# Side-chain replacements in a nanobody directed at RelE3

The starting design is a nanobody (VHH) with no reliably predicted position on its target, the toxin RelE3 of Methanocaldococcus jannaschii. Every structure and every effect on binding described here comes from computation, not from experiment.

Target sequence: MKVLFAKTFVKDLKHVPGHIRKRIKLIIEECQNSNSLNDLKLDIKKIKGYHNYYRIRVGNYRIGIEVNGDTIIFRRVLHRKSIYDYFP

Starting design: QVQLVESGGGMVQPGGSLRLSCAASGFDFDDSWMSWVRRAPGKGPEWVSDIIAILGFTWYADSVKGRFTISRDNAKNTLYLQMNSLKPEDTALYYCARRYLEGHPRYKHWGQGTQVTVSS

This is the structural model for those sequences.
Amino acid sequence: MKVLFAKTFVKDLKHVPGHIRKRIKLIIEECQNSNSLNDLKLDIKKIKGYHNYYRIRVGNYRIGIEVNGDTIIFRRVLHRKSIYDYFP
Amino acid sequence: QVQLVESGGGMVQPGGSLRLSCAASGFDFDDSWMSWVRRAPGKGPEWVSDIIAILGFTWYADSVKGRFTISRDNAKNTLYLQMNSLKPEDTALYYCARRYLEGHPRYKHWGQGTQVTVSS
């Protein structure tokens, strides 16, 4: 899949612990090497009320993604207690 | 206010090496998505390499994989391109560029470029 990053996602990473950032890097690499979300071995859930928005679980953090065709946009990465206040 | 200034170009023989530098100012370099782009004589822009600073995540065009290495020094606000095993087809004007993130495949800011010439 083609991978893109929102400006807010890159800023969010400044507040993410290093061990979680390393896992996020591996997740991004897996997305680049896969043809669809269905091929991923990740804890992914669709966001209720939205067609193309999902979240990926990484420990106590959540990655908010948007999927458009073969493109995945990493939009947010926040603590599980915070992400649904800001994503979508 | 944003400035990108490339340097380190020159003439080298095939198989040689060069290290390009890009001094950046006027924006938060740590949060940036930076690129090297080259323009060969008579051709349009060709993407070479990207780096996303905070992840240390890098990408390369197939034509340069294994030969070129993009890197950065956040303390110096400087982007680098180490170019090894240079070929005549690497001859181009090399630009440092700042990308737009999401939804924009275009470059937000460009430098003036530095010339690399690979010939005998």

Residues are numbered sequentially along each chain, not by an antibody convention. All replacements lie in the binder's loops, CDR1, CDR2 and CDR3. Each trial modifies the incumbent, the best design so far, and is compared with it.

## Trial 1: I54V and L55S

Together, I54V and L55S in CDR2 leave predicted binding about the same. Valine trims one hydrophobic side chain, and serine makes its neighbour small and polar. Neither design docks convincingly, and the starting design remains the incumbent.

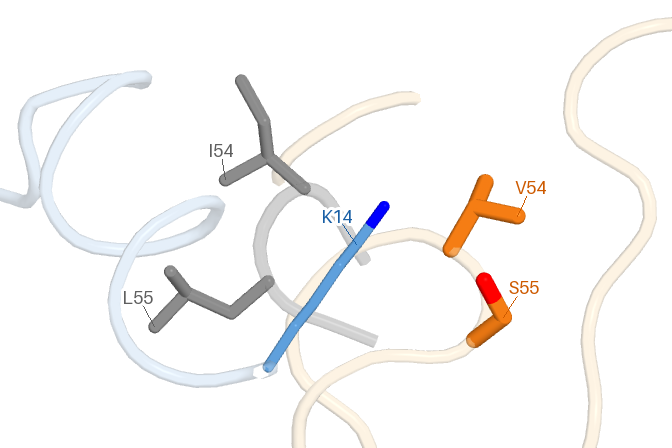
I54V and L55S near target K14, with the old binder laid onto the new pose; old side chains are gray, new ones orange and target residues blue. These views use one predicted model apiece and draw its polar contacts as dashes; some don't hold up in repeat predictions, and the text doesn't count them.

## Trial 2: D31E

D31E in CDR1 makes no appreciable difference to the prediction and is not kept. Glutamate preserves the negative charge and extends it by one methylene group, but the binder's placement stays unresolved.

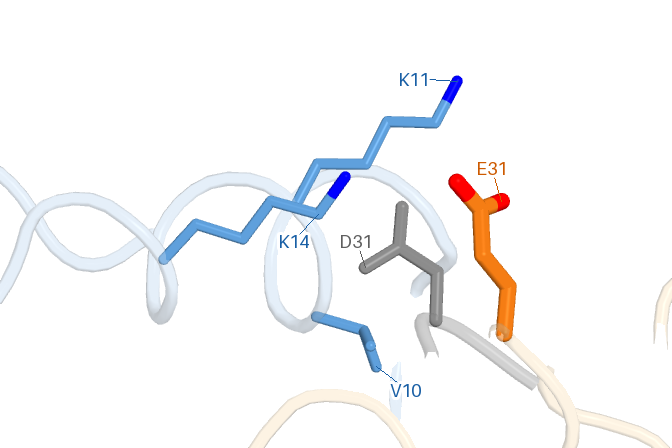
D31E with target V10, K11 and K14.

## Trial 3: L101E

L101E in CDR3 is probably a predicted loss, so leucine stays. Exchanging a hydrocarbon side chain for a carboxylate could make this position costlier to bury, although there are no dependable contacts to support that inference.

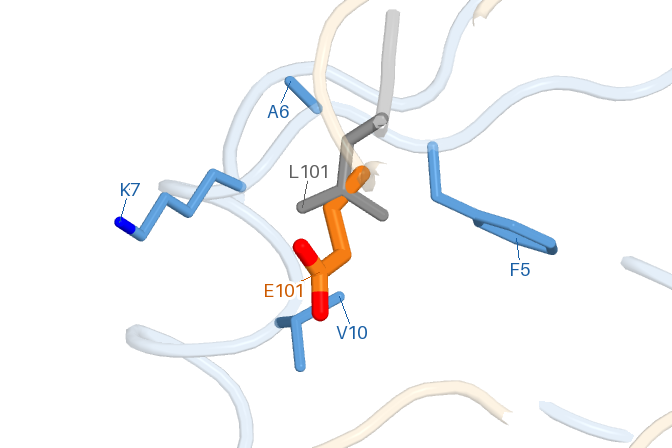
L101E with target F5, A6, K7 and V10.

## Trial 4: W33Y

With W33Y in CDR1, the design comes out level in the prediction, and the incumbent stands. Tyrosine offers a smaller aromatic surface than tryptophan, which seems tolerable but does not settle how the binder sits.

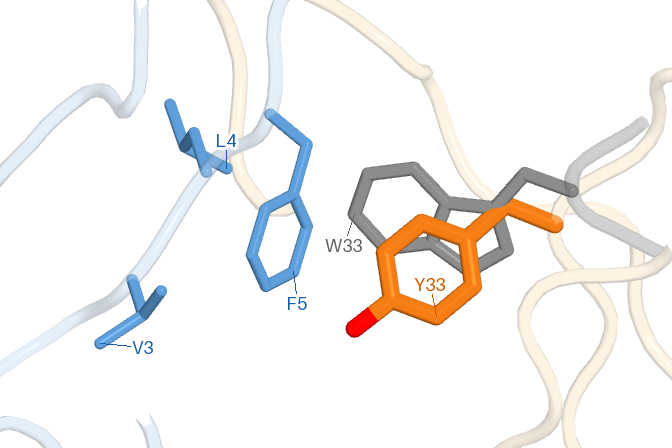
W33Y with target V3, L4 and F5.

## Trial 5: I52L and L55S

The CDR2 pair I52L and L55S is expected to bind about as well as the incumbent. A defined arrangement nevertheless emerges: binder L52 rests against F5 on a target strand, and binder S55 forms a backbone hydrogen bond with K14 on a target helix. A clearer pose need not mean stronger predicted binding, and the pair is not adopted.

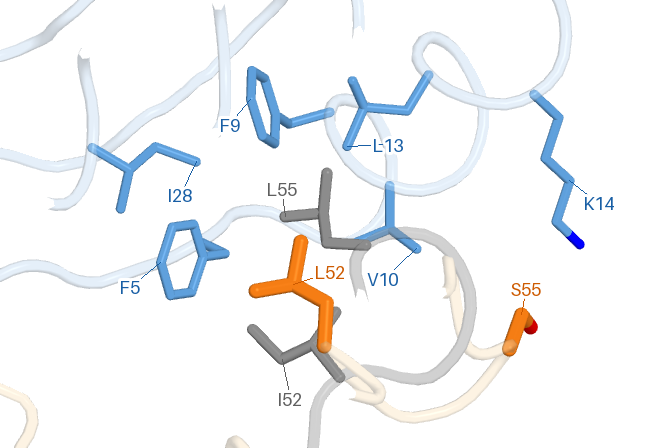
I52L and L55S with target F5, F9, V10, L13, K14 and I28.

## Trial 6: W59Y

W59Y in CDR2 gives a poorer predicted binder and is discarded. The exchange tolerated at binder position 33 is costly here, perhaps because the broader indole ring is needed. Both poses are too uncertain to show why.

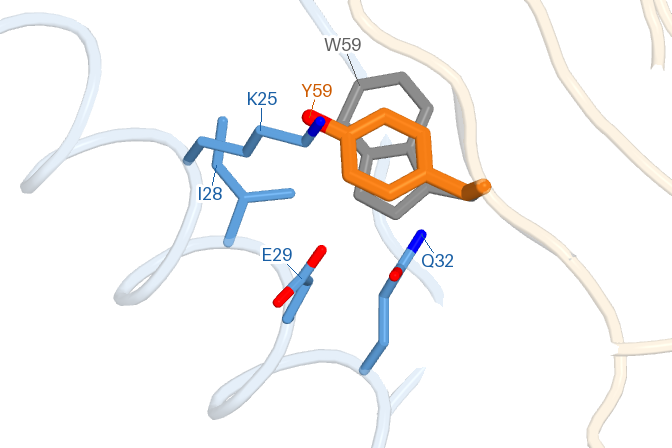
W59Y with target K25, I28, E29 and Q32, the old binder superimposed on the new pose.

## Trial 7: H104P

H104P in CDR3 brings neither a predicted gain nor a loss. Proline removes a polar ring and restricts the backbone, yet the binder still finds no definite position. Histidine is retained.

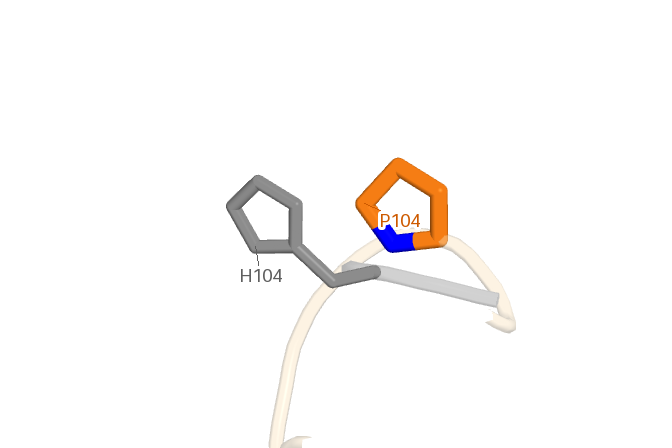
H104P, with the old binder laid onto the new pose and no target residue near enough to draw.

## Trial 8: D28E and I52T

Combining D28E in CDR1 with I52T in CDR2 produces a predicted loss, and neither is kept. The first lengthens an acidic side chain, while the second makes a hydrophobic one smaller and more polar. Their effects cannot be separated, and no trustworthy contacts explain the result.

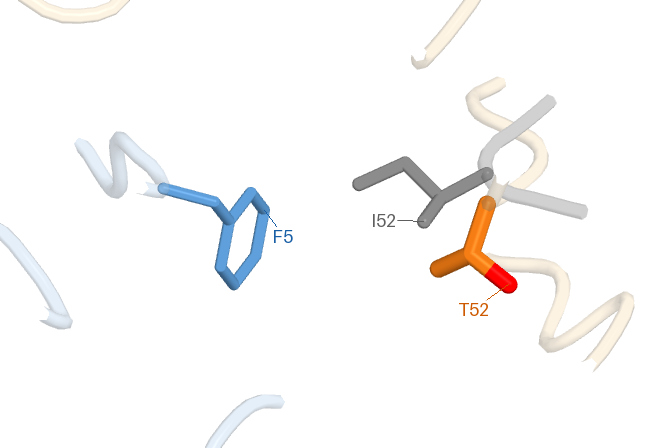
I52T with target F5.

## Trial 9: E102Q

Predicted binding is essentially unchanged by E102Q in CDR3. Glutamine has much the same shape as glutamate, so the negative charge appears dispensable in this poorly placed binder. The incumbent keeps E102.

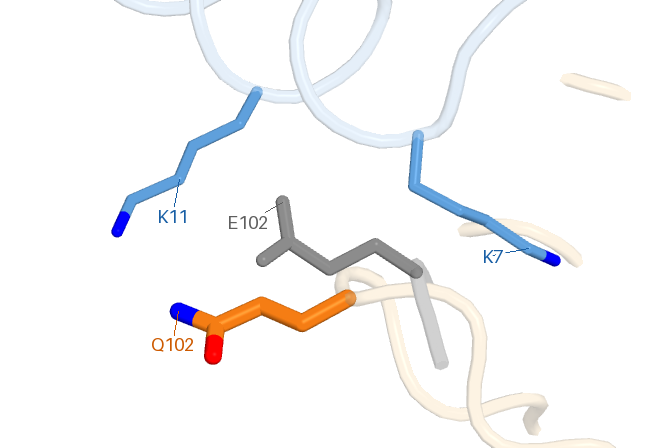
E102Q with target K7 and K11, the old binder superimposed on the new pose.

## Trial 10: L101D and E102A

L101D with E102A probably comes out behind in the prediction and is set aside. The pair shifts a negative charge one place along CDR3 and removes the leucine. The resemblance to L101E suggests that an acid suits position 101 poorly, but E102A may contribute and the pose remains uncertain.

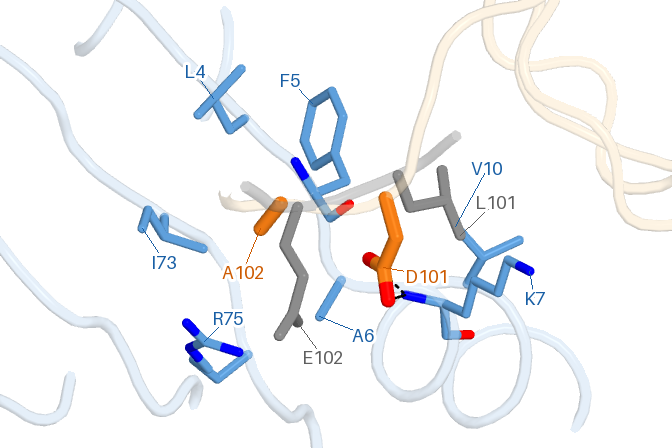
L101D and E102A with target residues including F5, K7, V10 and R75.

## Trial 11: I52Y and E102Q

The design carrying I52Y in CDR2 and E102Q in CDR3 is expected to be a weaker binder. Because E102Q alone changes little, the bulky tyrosine is the likelier cause, though no reliable structure shows how. Both replacements are dropped.

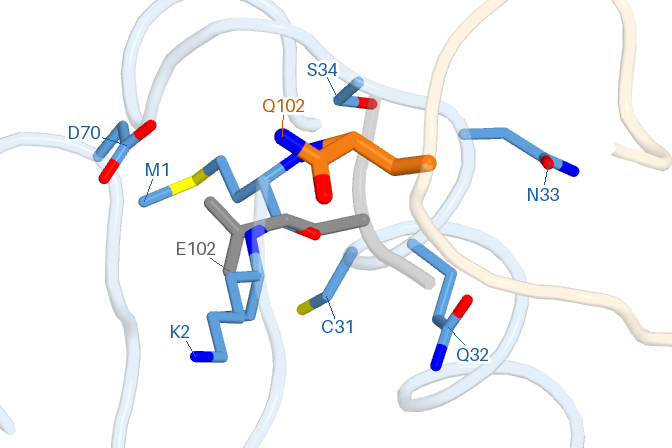
E102Q with target residues including M1, K2, Q32 and D70, the old binder laid onto the new pose.

## Trial 12: D31Q

D31Q in CDR1 probably makes a poorer predicted binder, so aspartate remains. Since glutamate is tolerated here, the negative charge may be useful against this lysine-rich target. No particular partner can be assigned to it.

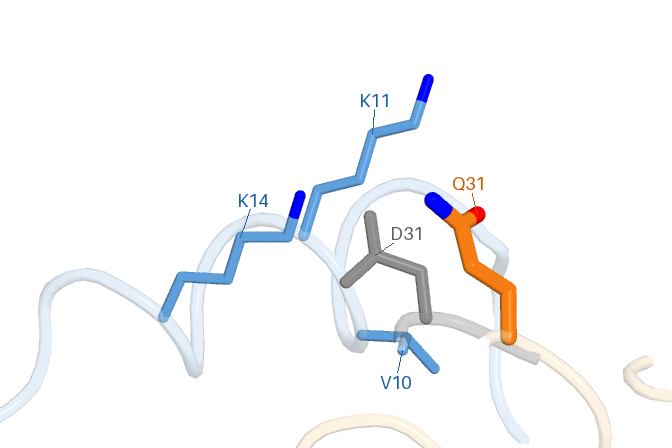
D31Q with target V10, K11 and K14.

## Trial 13: I52V

I52V in CDR2 comes out behind in the prediction and is not retained. Valine is hydrophobic and branched like isoleucine, but one carbon smaller. Although contacts are unresolved, the variants at this position suggest a narrow size preference, which leucine meets and valine, threonine and tyrosine miss.

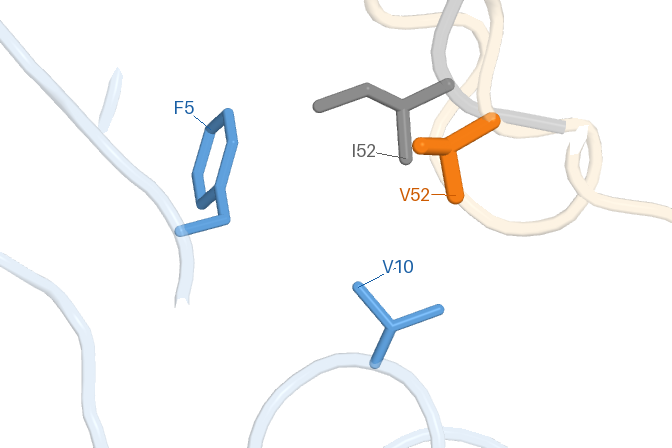
I52V with target F5 and V10.

## Trial 14: W33A

A predicted loss is probable for W33A in CDR1, and the starting design is still the incumbent. Alanine removes the aromatic surface that tyrosine preserves, so a ring may matter here. Without a settled pose, this rests on chemistry alone.

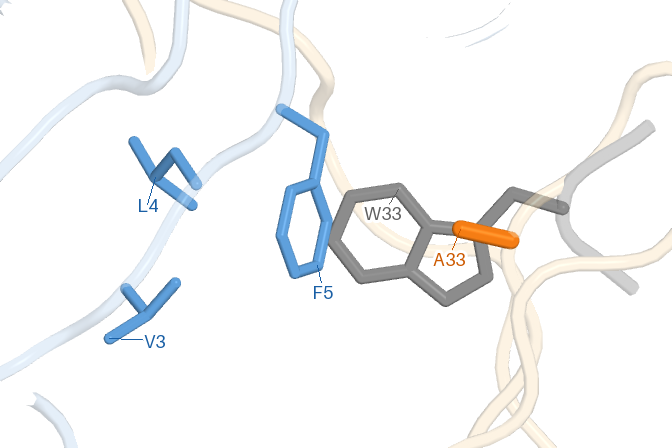
W33A with target V3, L4 and F5.

## Trial 15: L55I and G56D

L55I and G56D in CDR2 yield a better predicted binder, which becomes the incumbent. The previously unplaced nanobody now has a defined pose. Its I55 lies against target L13 and R21, and its D56 makes a backbone hydrogen bond with target K25.

These partners lie in helices and mix hydrocarbon surface with positive charge, which plausibly suits a branched hydrophobe beside an acid. Losing glycine may also stiffen the loop. Neither replacement is tested alone, so the credit belongs to the pair.

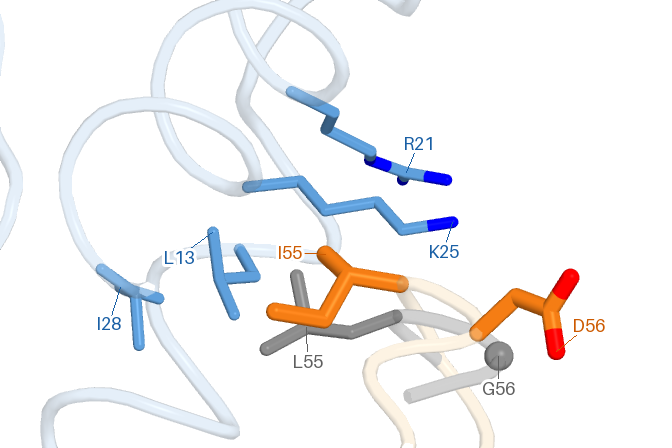
L55I and G56D with target L13, R21, K25 and I28.

## Trial 16: I52Y

On its own, I52Y causes a large predicted loss and is rejected. In the incumbent, I52 of CDR2 packs against target F5, whereas the tyrosine variant can no longer be placed with confidence. The likely reading is that a large, rigid ring does not fit the space that isoleucine fills.

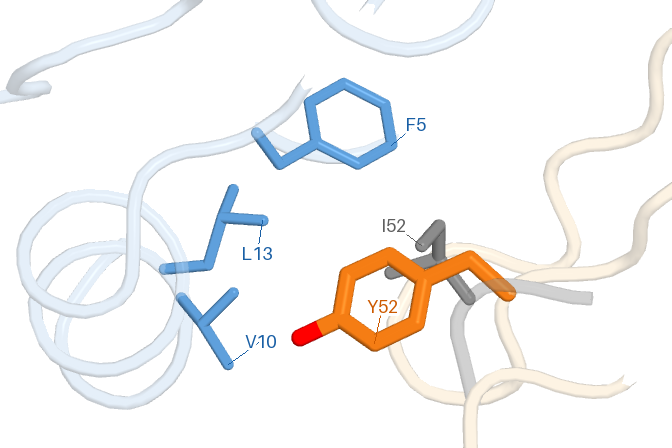
I52Y with target F5, V10 and L13.

## Trial 17: W33F and I54T

W33F in CDR1 and I54T in CDR2 finish roughly even with the incumbent in the prediction. At binder position 33, phenylalanine keeps the contact with target F5 but gives up L4. At position 54, threonine keeps target K14 but loses L13 and R21.

The pose also shifts. Binder F57 leaves target F5 for L13, R21 and I24. The salt bridge from binder D28 to target K14 disappears, as does the backbone hydrogen bond from binder D56 to target K25. The new packing may offset these losses, but the pair is not carried forward.

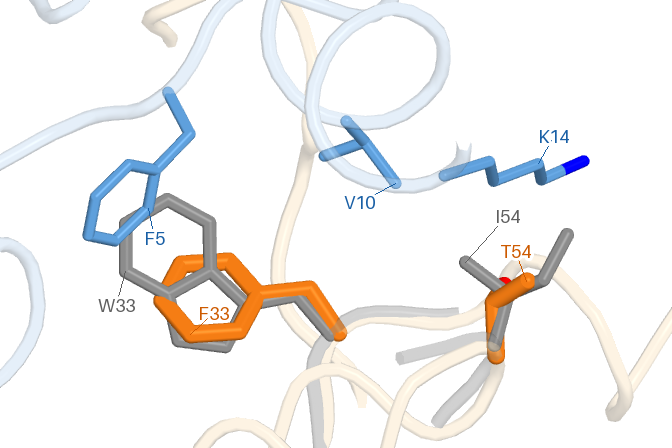
W33F and I54T with target F5, V10 and K14, the old binder superimposed on the new pose.

## Trial 18: P105N

P105N in CDR3 comes out far ahead in the prediction and joins L55I and G56D in the incumbent. Proline has no consistent target contact and asparagine only grazes target K7, so local contacts explain little.

More changes elsewhere. Binder W33 gains packing against target V10, binder F57 reaches target V3, and binder D56 forms a salt bridge with target K25. Meanwhile, binder D28 loses its salt bridge with target K14, and binder L101 its packing against target K7. Releasing proline's backbone constraint may let CDR3 rearrange and the other loops sit more snugly.

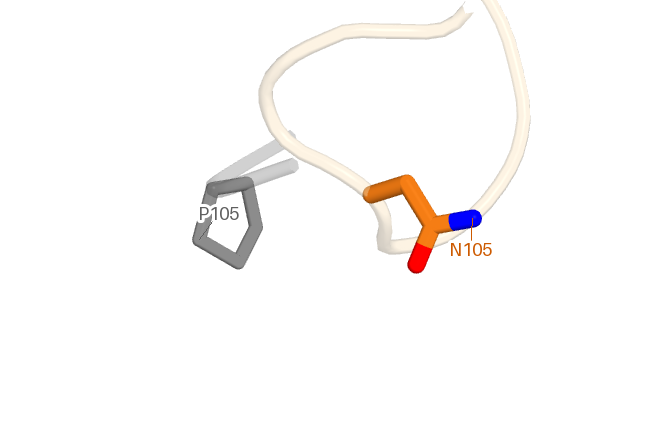
P105N, with the old binder laid onto the new pose and no target residue near enough to draw.

## Trial 19: Y100A

With Y100A in CDR3, the nanobody is expected to be a much stronger binder, and it becomes the incumbent. Tyrosine and alanine both merely brush target K7, so their contacts do not account for the difference. Removing a bulky ring may give neighbouring loop residues room to settle against the target.

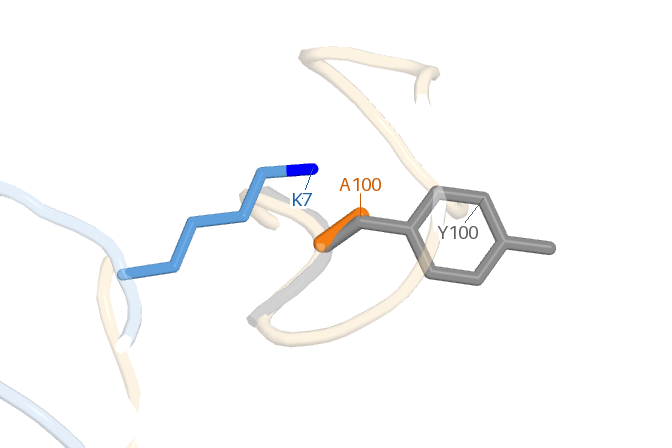
Y100A with target K7.

## The design with L55I, G56D, Y100A and P105N

The best design overall carries these four replacements. It is a far better predicted binder than the start, and its interface is modelled with confidence.

Final design: QVQLVESGGGMVQPGGSLRLSCAASGFDFDDSWMSWVRRAPGKGPEWVSDIIAIIDFTWYADSVKGRFTISRDNAKNTLYLQMNSLKPEDTALYYCARRALEGHNRYKHWGQGTQVTVSS

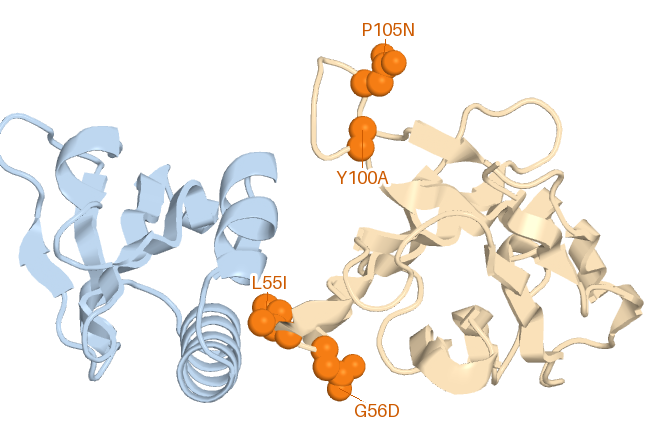
The whole final complex, with the target pale blue, the binder pale orange and the side chains introduced by L55I, G56D, Y100A and P105N as orange spheres.

## What RelE3 asks of a binder

The predictions favor a hydrophobic cluster around target F5, supplied by binder W33, I52, F57 and W59. W33 and I52 also cover target V10, while F57 extends to target V3, I28 and E29. Position 52 appears to need an aliphatic side chain the size of isoleucine or leucine. Position 33 tolerates other aromatic rings in the designs tried, whereas position 59 prefers tryptophan to tyrosine.

Beside this cluster, the modelled interface matches the target's helices with both packing and charge. Binder I54 and I55 lie against target L13 and R21, with I54 also reaching K14, and the acidic binder D56 pairs with target K25. In CDR3, hydrophobic L101 meets target V10 and K11, and binder G103 and N105 make backbone hydrogen bonds with target K7. Binder E102 forms a salt bridge with target K11, although its charge seems dispensable in the starting design.

The predictions disfavor valine or tyrosine at binder position 52 and, less certainly, threonine there, alanine at 33, glutamine at 31 and an acid at 101. Most of these cautions come from the unsettled starting design and may not all transfer. The largest predicted gains come from alanine in place of tyrosine at 100 and asparagine in place of proline at 105. Neither original residue has much contact with the target, which suggests that the predictions favor a CDR3 with the room and freedom to fit against the helix bearing target K7, V10 and K11.